# Designing a nanobody against FliT

The target is the flagellar protein FliT from a Rhodospirillales bacterium: MLTDLYAQLTRLHGDLQKLVAAPCRDDDAAQLFARIAAIERKIVTFPPETIDDAIIKLQMLRMEAGGDLPDWQRQMLGQVVSVLKREAGSRQPAAT

The starting binder is a nanobody with this sequence: QVQLQESGGGLVQAGGSLRLSCAASGRTSSIFRTGWFRQAPGKEREFVAAIRRYGDRTNYADSVKGRFTISRDNAKNTVYLQMNSLKPEDTAVYYCAAQISPLPGGGYDYWGQGTQVTVSS

The two are predicted to dock like this:
Amino acid sequence: MLTDLYAQLTRLHGDLQKLVAAPCRDDDAAQLFARIAAIERKIVTFPPETIDDAIIKLQMLRMEAGGDLPDWQRQMLGQVVSVLKREAGSRQPAAT
Amino acid sequence: QVQLQESGGGLVQAGGSLRLSCAASGRTSSIFRTGWFRQAPGKEREFVAAIRRYGDRTNYADSVKGRFTISRDNAKNTVYLQMNSLKPEDTAVYYCAAQISPLPGGGYDYWGQGTQVTVSS
Repeated sequence: MLTDLYAQLTRLHGDLQKLVAAPCRDDDAAQLFARIAAIERKIVTFPPETIDDAIIKLQMLRMEAGGDLPDWQRQMLGQVVSVLKREAGSRQPAAT
Repeated sequence: QVQLQESGGGLVQAGGSLRLSCAASGRTSSIFRTGWFRQAPGKEREFVAAIRRYGDRTNYADSVKGRFTISRDNAKNTVYLQMNSLKPEDTAVYYCAAQISPLPGGGYDYWGQGTQVTVSS
């Protein structure tokens, strides 16, 4: 569930990058920003159920932080995400 | 390929106000978010405030909430920082920065040269 929302968010950011790579209407850019904000709200409110969901929540915090958090907070979040990704990989072996 | 120019810094007495401007040029439509940062001598650069190019999303550091207001005028490609109730601890070089695309662990991609704000007691 959260993985689908995060994939949609990633696609919308890609769509925005393509749109603004050339001259574009302010209304068109504003519409993509609004769709991004709507998906962000869904990701924020949807409860996490898996380790992968928890990673997505933290990645959202890291995207929101951008550069807005002090360096030490950004570093700590990255460290936590790295460990969680490693643990998720060791608990869910690839299917054959 | 975004250039940023700050203006509006100066010397002001404690309790006073200043308004900083960040004028953007180049591929300004590509900007996702514009932020203000500050750096006092001997300290790390710290986040002050940020605003998205579209929508109502803003962020403020706790130390400036209620005193500083970030705003934008997209027609002029300019972002403003209204600083009220200034304190000596607000003394710093203030930088504007532009983020093109938010990524986890990413930061701001373009930076201005900075403008000095000095708050005397």

The site is largely helical. It includes the target's nonpolar Leu16, Val20, Phe33 and Met63 and its acidic Asp26, Glu40, Glu64 and Asp68. Numbering is sequential along each chain and follows no antibody scheme.

All structures and outcomes here are computed predictions of how the chains meet, not measurements. Each trial modifies the incumbent, the best design so far, and is compared with it.

## 1. How do R52H in CDR2 and S101A in CDR3 fare?

Prediction: The pair ranks far worse. The binder's Arg52 forms salt bridges with the target's Glu40 and Glu64, whereas the shorter, mostly neutral histidine only hydrogen-bonds to Glu64. Alanine at 101 gives up serine's hydrogen bond to target Gln17. Either loss could matter.

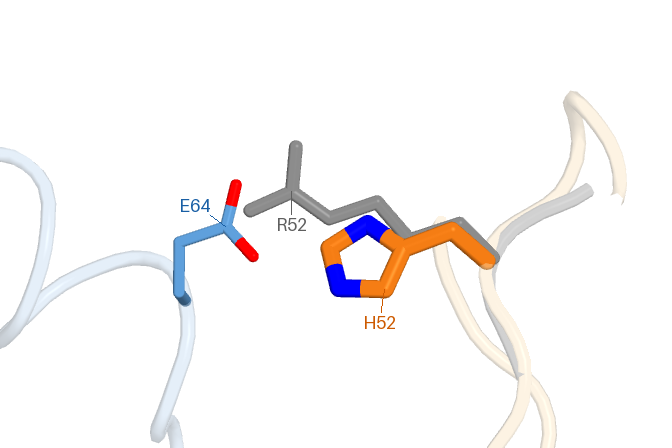
R52H near target Glu64, with the old binder laid onto the new pose, the old side chain gray, the new one orange and target residues blue. In every panel, a dashed line is a polar contact in that particular model; the text follows the consensus of the predictions, so the two can differ.

## 2. What does S29A do in CDR1?

Prediction: It ranks better and joins the incumbent. Serine and alanine both just graze the target's Val20, and the binder's framework Phe37 loses its packing against target Gly67. These contacts do not explain the gain.

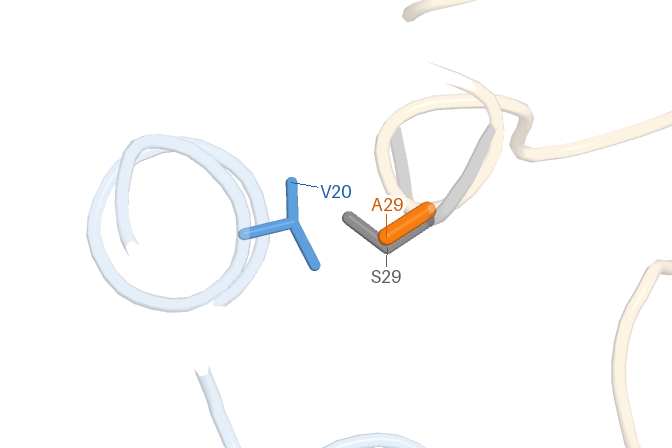
S29A beside target Val20.

## 3. What follows from S30W in CDR1?

Prediction: The calculation strongly disfavors it. Serine hardly reaches the target's Val20, while tryptophan lies against a patch including Leu16, Leu19 and Val20. However, the binder's Phe32 loses target His13 and Leu16, and its Arg33 loses a salt bridge to target Asp68. The rigid ring may displace more useful contacts.

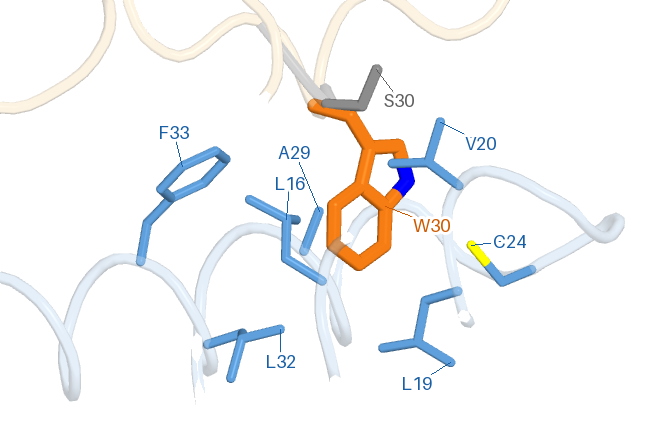
S30W among target Leu16, Leu19, Val20 and Cys24, with the old binder laid onto the new pose.

## 4. How does F32L in CDR1 compare?

Prediction: This replacement ranks far worse. The binder's Phe32 rests against the target's His13, Leu16 and Phe33, but leucine retains only Leu16. Binder Arg53 and Tyr54 also lose contacts. A broad aromatic ring seems to span this patch in a way leucine cannot.

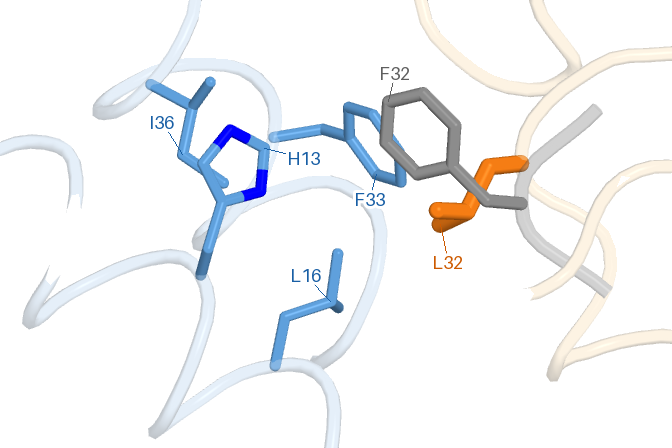
F32L with target His13, Leu16, Phe33 and Ile36.

## 5. What about S30R in CDR1 with P104N in CDR3?

Prediction: The calculation favors the pair, and both replacements carry forward. Arginine, long but more flexible than tryptophan, packs against the target's Val20. Asparagine trades proline's packing on target Gln59, Arg62 and Met63 for a backbone hydrogen bond to Arg62. Next door, binder Leu103 settles against target His13 and Met63. Neither replacement can be credited alone.

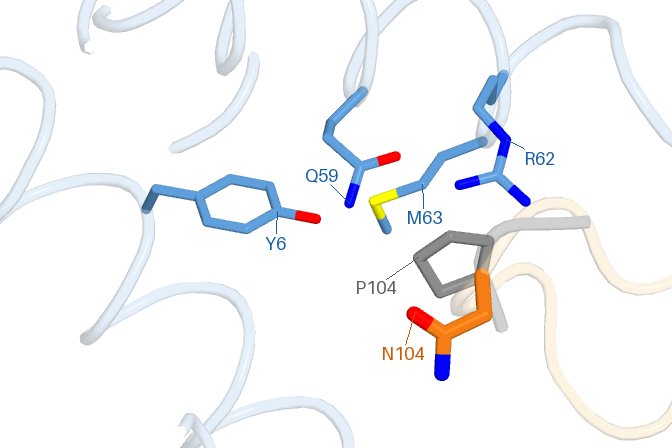
P104N near target Gln59, Arg62 and Met63.

## 6. How do R53Y in CDR2 and P102S in CDR3 fare?

Prediction: Together they rank far worse. In the incumbent, Arg53 leans on the target's Phe33, and Pro102 on the target's His13 and Met63. The variant cannot be placed reliably, so its contacts offer no explanation.

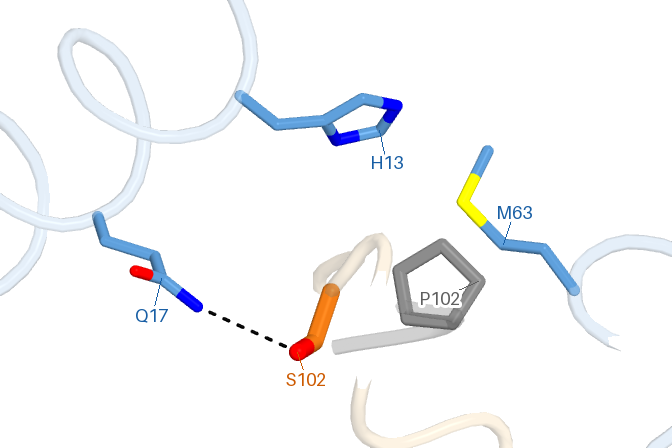
P102S with target His13, Gln17 and Met63.

## 7. What comes of R27Y in CDR1 with G106H in CDR3?

Prediction: The ranking is essentially unchanged, and the incumbent stays. The binder's Arg27 only brushes target Ala21, and tyrosine finds no lasting partner. Histidine at 106, like glycine, just skims target Gly67. Both positions appear peripheral in this design.

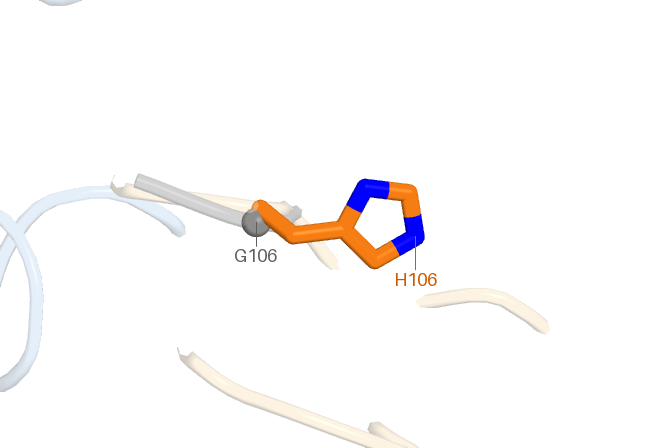
G106H, with no target residue close enough to draw.

## 8. What do P102Y and G105E do in CDR3?

Prediction: The calculation disfavors them. Tyrosine keeps proline's contacts with the target's His13 and Met63. Glutamate gains a salt bridge to target Arg62 and packs on Arg62 and Met63, but glycine's backbone hydrogen bond to target Arg74 disappears. Binder Asn59 also loses a hydrogen bond to target Glu64. Altered loop shape might offset the new charge pair.

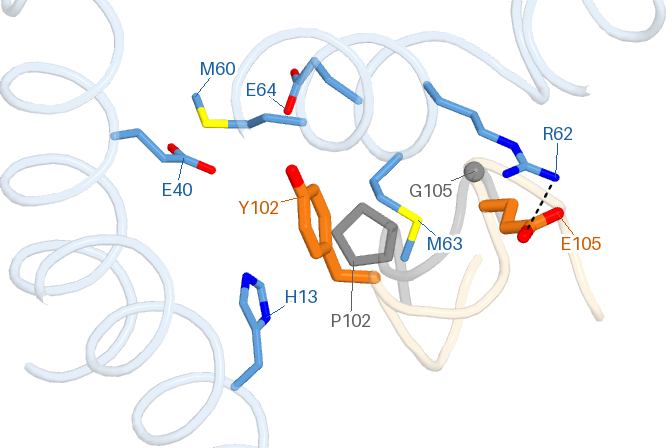
P102Y and G105E near target His13, Arg62 and Met63.

## 9. How does R52K in CDR2 compare?

Prediction: Lysine ranks worse. It preserves the salt bridges to the target's Glu40 and Glu64 but loses arginine's packing on target Phe33. Hydrogen bonds from binder Tyr54 and Asn59 also go. Charge alone seems insufficient, and arginine's flat, branched tip may help organize this region.

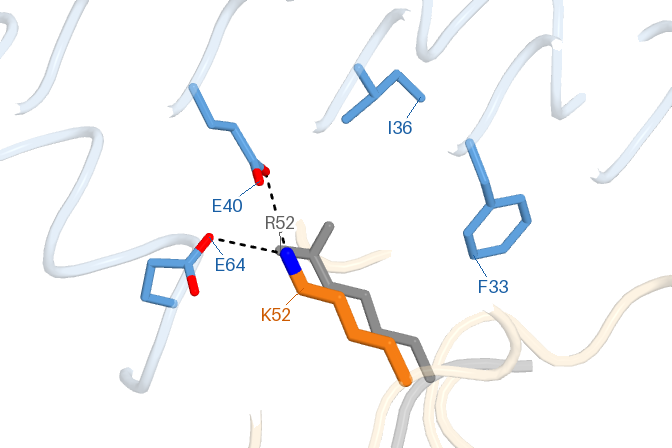
R52K with target Phe33, Ile36, Glu40 and Glu64.

## 10. What follows from R57Y and N59Y in CDR2?

Prediction: This combination is disfavored by the calculation. Tyrosine at 57 touches target Ala37 and hydrogen-bonds to target Arg41, giving up arginine's salt bridges to Glu40 and Glu64. Tyrosine at 59 still bonds to target Glu64 but loses asparagine's hold on its backbone. Removing positive charge from this acidic patch plausibly contributes.

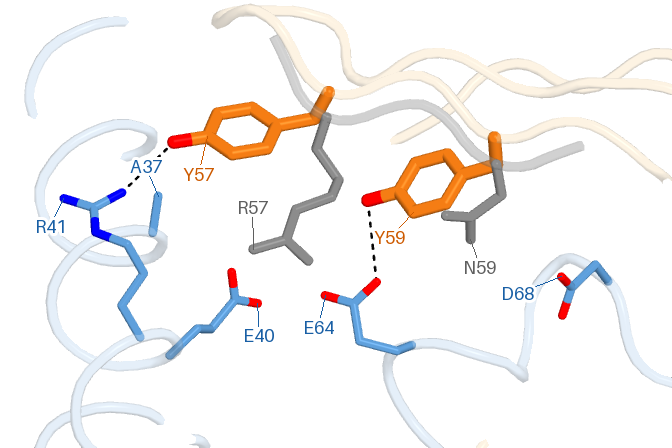
R57Y and N59Y near target Ala37, Glu40, Arg41 and Glu64.

## 11. What about R53N in CDR2 with L103V in CDR3?

Prediction: The variant ranks worse. Asparagine scarcely reaches the target's Phe33, where arginine packs, while valine keeps leucine's partners, target His13 and Met63. Binder Tyr54 and Asn59 lose hydrogen bonds too. Shortening either side chain could be responsible.

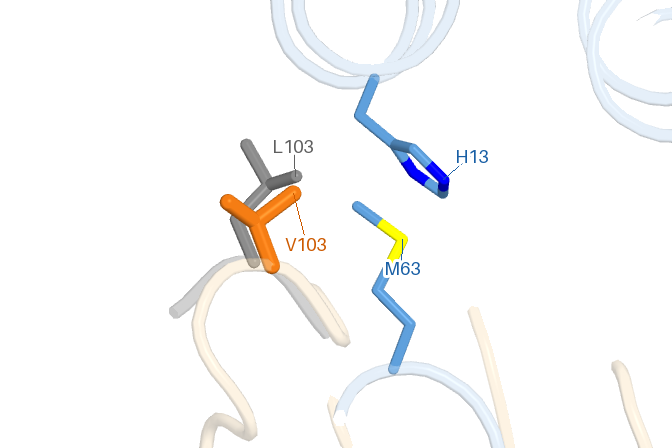
L103V beside target His13 and Met63.

## 12. How do R33D in CDR1 and G105Y in CDR3 fare?

Prediction: They are heavily disfavored, and no dependable pose emerges. The binder's Arg33 bonds to the backbone of target Glu64 and pairs with target Asp68, so aspartate may be repelled there. Tyrosine also adds bulk where glycine's backbone bonds to target Arg74. Their effects cannot be separated.

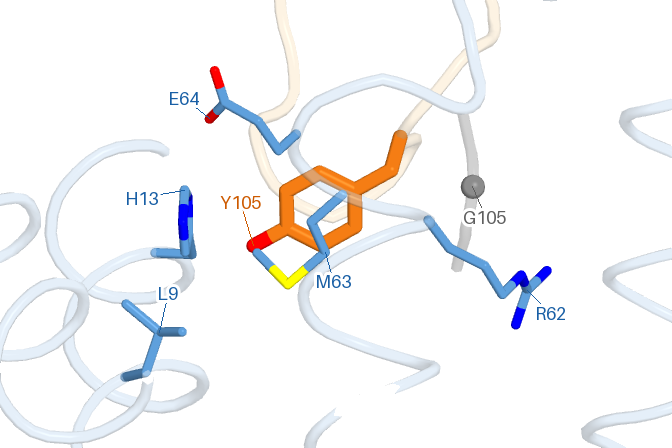
G105Y near target His13, Arg62, Met63 and Glu64, with the variant laid onto the earlier design's pose.

## 13. What comes of R33L in CDR1 with G105S in CDR3?

Prediction: These replacements rank worse. Neither new residue holds a consistent contact, so their predecessors' links to the target's Glu64, Asp68 and Arg74 vanish. New packing by binder Phe47 and Leu103 apparently does not compensate. Leucine's lack of charge may suit this acidic stretch poorly.

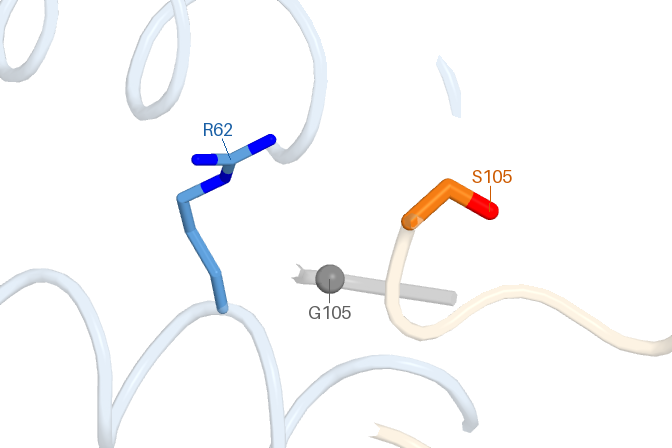
G105S near target Arg62.

## 14. What do Y54F in CDR2 and G105D in CDR3 do?

Prediction: The pair ranks better, and both enter the incumbent. Phenylalanine loses tyrosine's hydrogen bond to the target's Asp26 but still packs on target Asp26, Ala29, Ala30 and Phe33. Aspartate rests against target Arg62, and its backbone bonds to that of Gly67 in place of glycine's link to Arg74. The backbones of binder Leu103 and Asn104 now bond to target Gln59. CDR3 may be better seated, though neither replacement is tested alone.

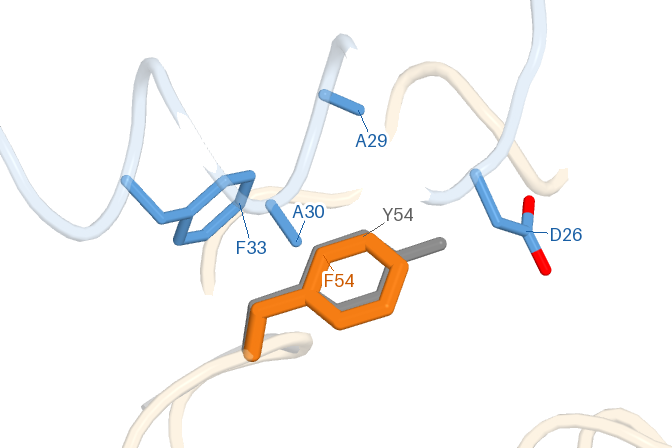
Y54F with target Asp26, Ala29, Ala30 and Phe33.

## 15. What follows from P102L and D105G in CDR3?

Prediction: The calculation disfavors this pair. Leucine retains proline's contacts with the target's His13 and Met63. Glycine only grazes target Arg62, Gly66 and Gly67, and the backbone bonds to Gly67 and Gln59 are lost. This suggests Asp105 helps seat the loop, although removing proline's rigidity could also contribute.

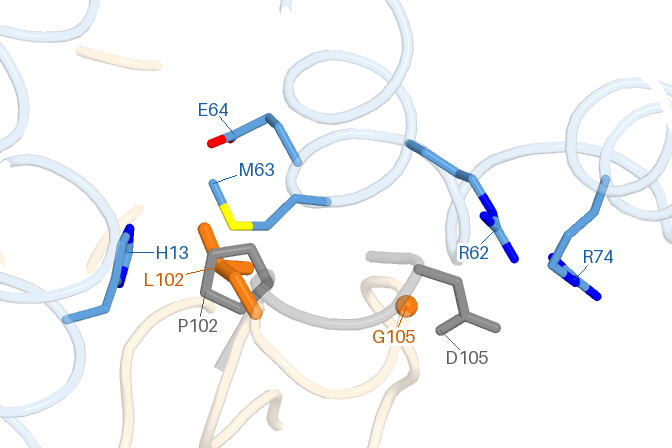
D105G and P102L near target His13, Arg62 and Met63.

## 16. How does R53F in CDR2 compare?

Prediction: It ranks far worse. Phenylalanine touches the target's Phe33 just as arginine does, but binder Phe32 loses target Leu16, and binder Phe54 loses target Asp26. New contacts from binder Arg30 and Ser101 do not make up the difference. Arginine's long, flexible chain may better accommodate the neighboring rings.

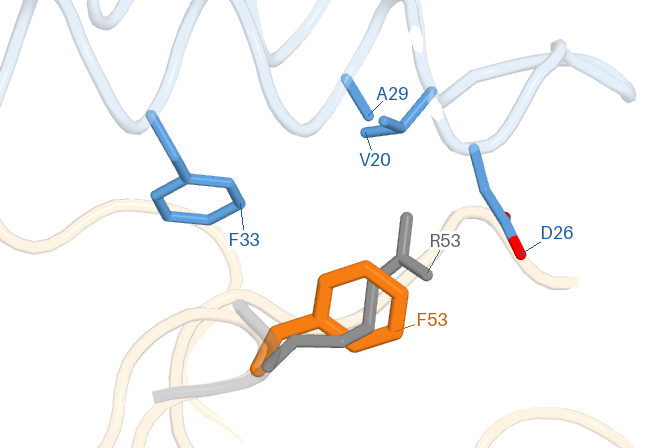
R53F with target Val20, Asp26, Ala29 and Phe33.

## What does this target want from a binder?

The best design comes from trial 14 and carries S29A, S30R, Y54F, P104N and G105D. It ranks far better than the start, with a confidently predicted interface.

Its sequence is: QVQLQESGGGLVQAGGSLRLSCAASGRTARIFRTGWFRQAPGKEREFVAAIRRFGDRTNYADSVKGRFTISRDNAKNTVYLQMNSLKPEDTAVYYCAAQISPLNDGGYDYWGQGTQVTVSS

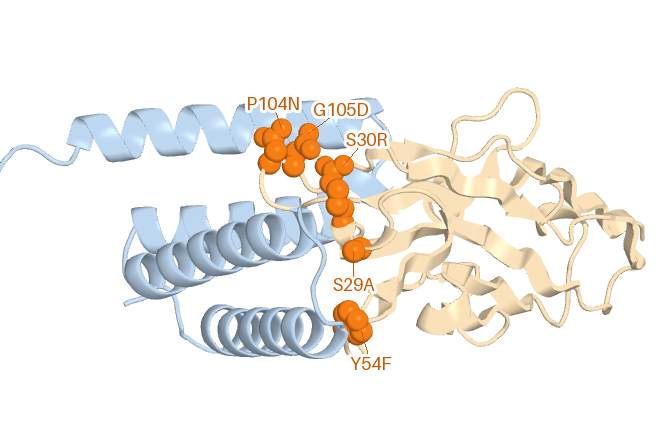
The final complex, with the target pale blue, the binder pale orange and side chains that differ from the start as orange spheres.

The predictions favor arginines facing the target's acidic Glu40 and Glu64. The clearest case is binder position 52, where even lysine falls short, while support for Arg33 and Arg57 comes from paired replacements. Around the target's Phe33, they favor aromatic rings at binder positions 32 and 54, with arginine at 53.

In CDR3, the favored arrangement places Pro102 and Leu103 against target His13 and Met63. Asn104 and Asp105 follow, with backbone bonds to target Gln59 and Gly67, though these preferences also rest on paired changes. In CDR1, alanine is favored at 29, and arginine at 30 fits beside target Val20.

The predictions argue against tryptophan at binder position 30, leucine at 32, phenylalanine at 53, and removing the arginines that face the acidic patch. Added contacts are a poor guide when established ones nearby are lost.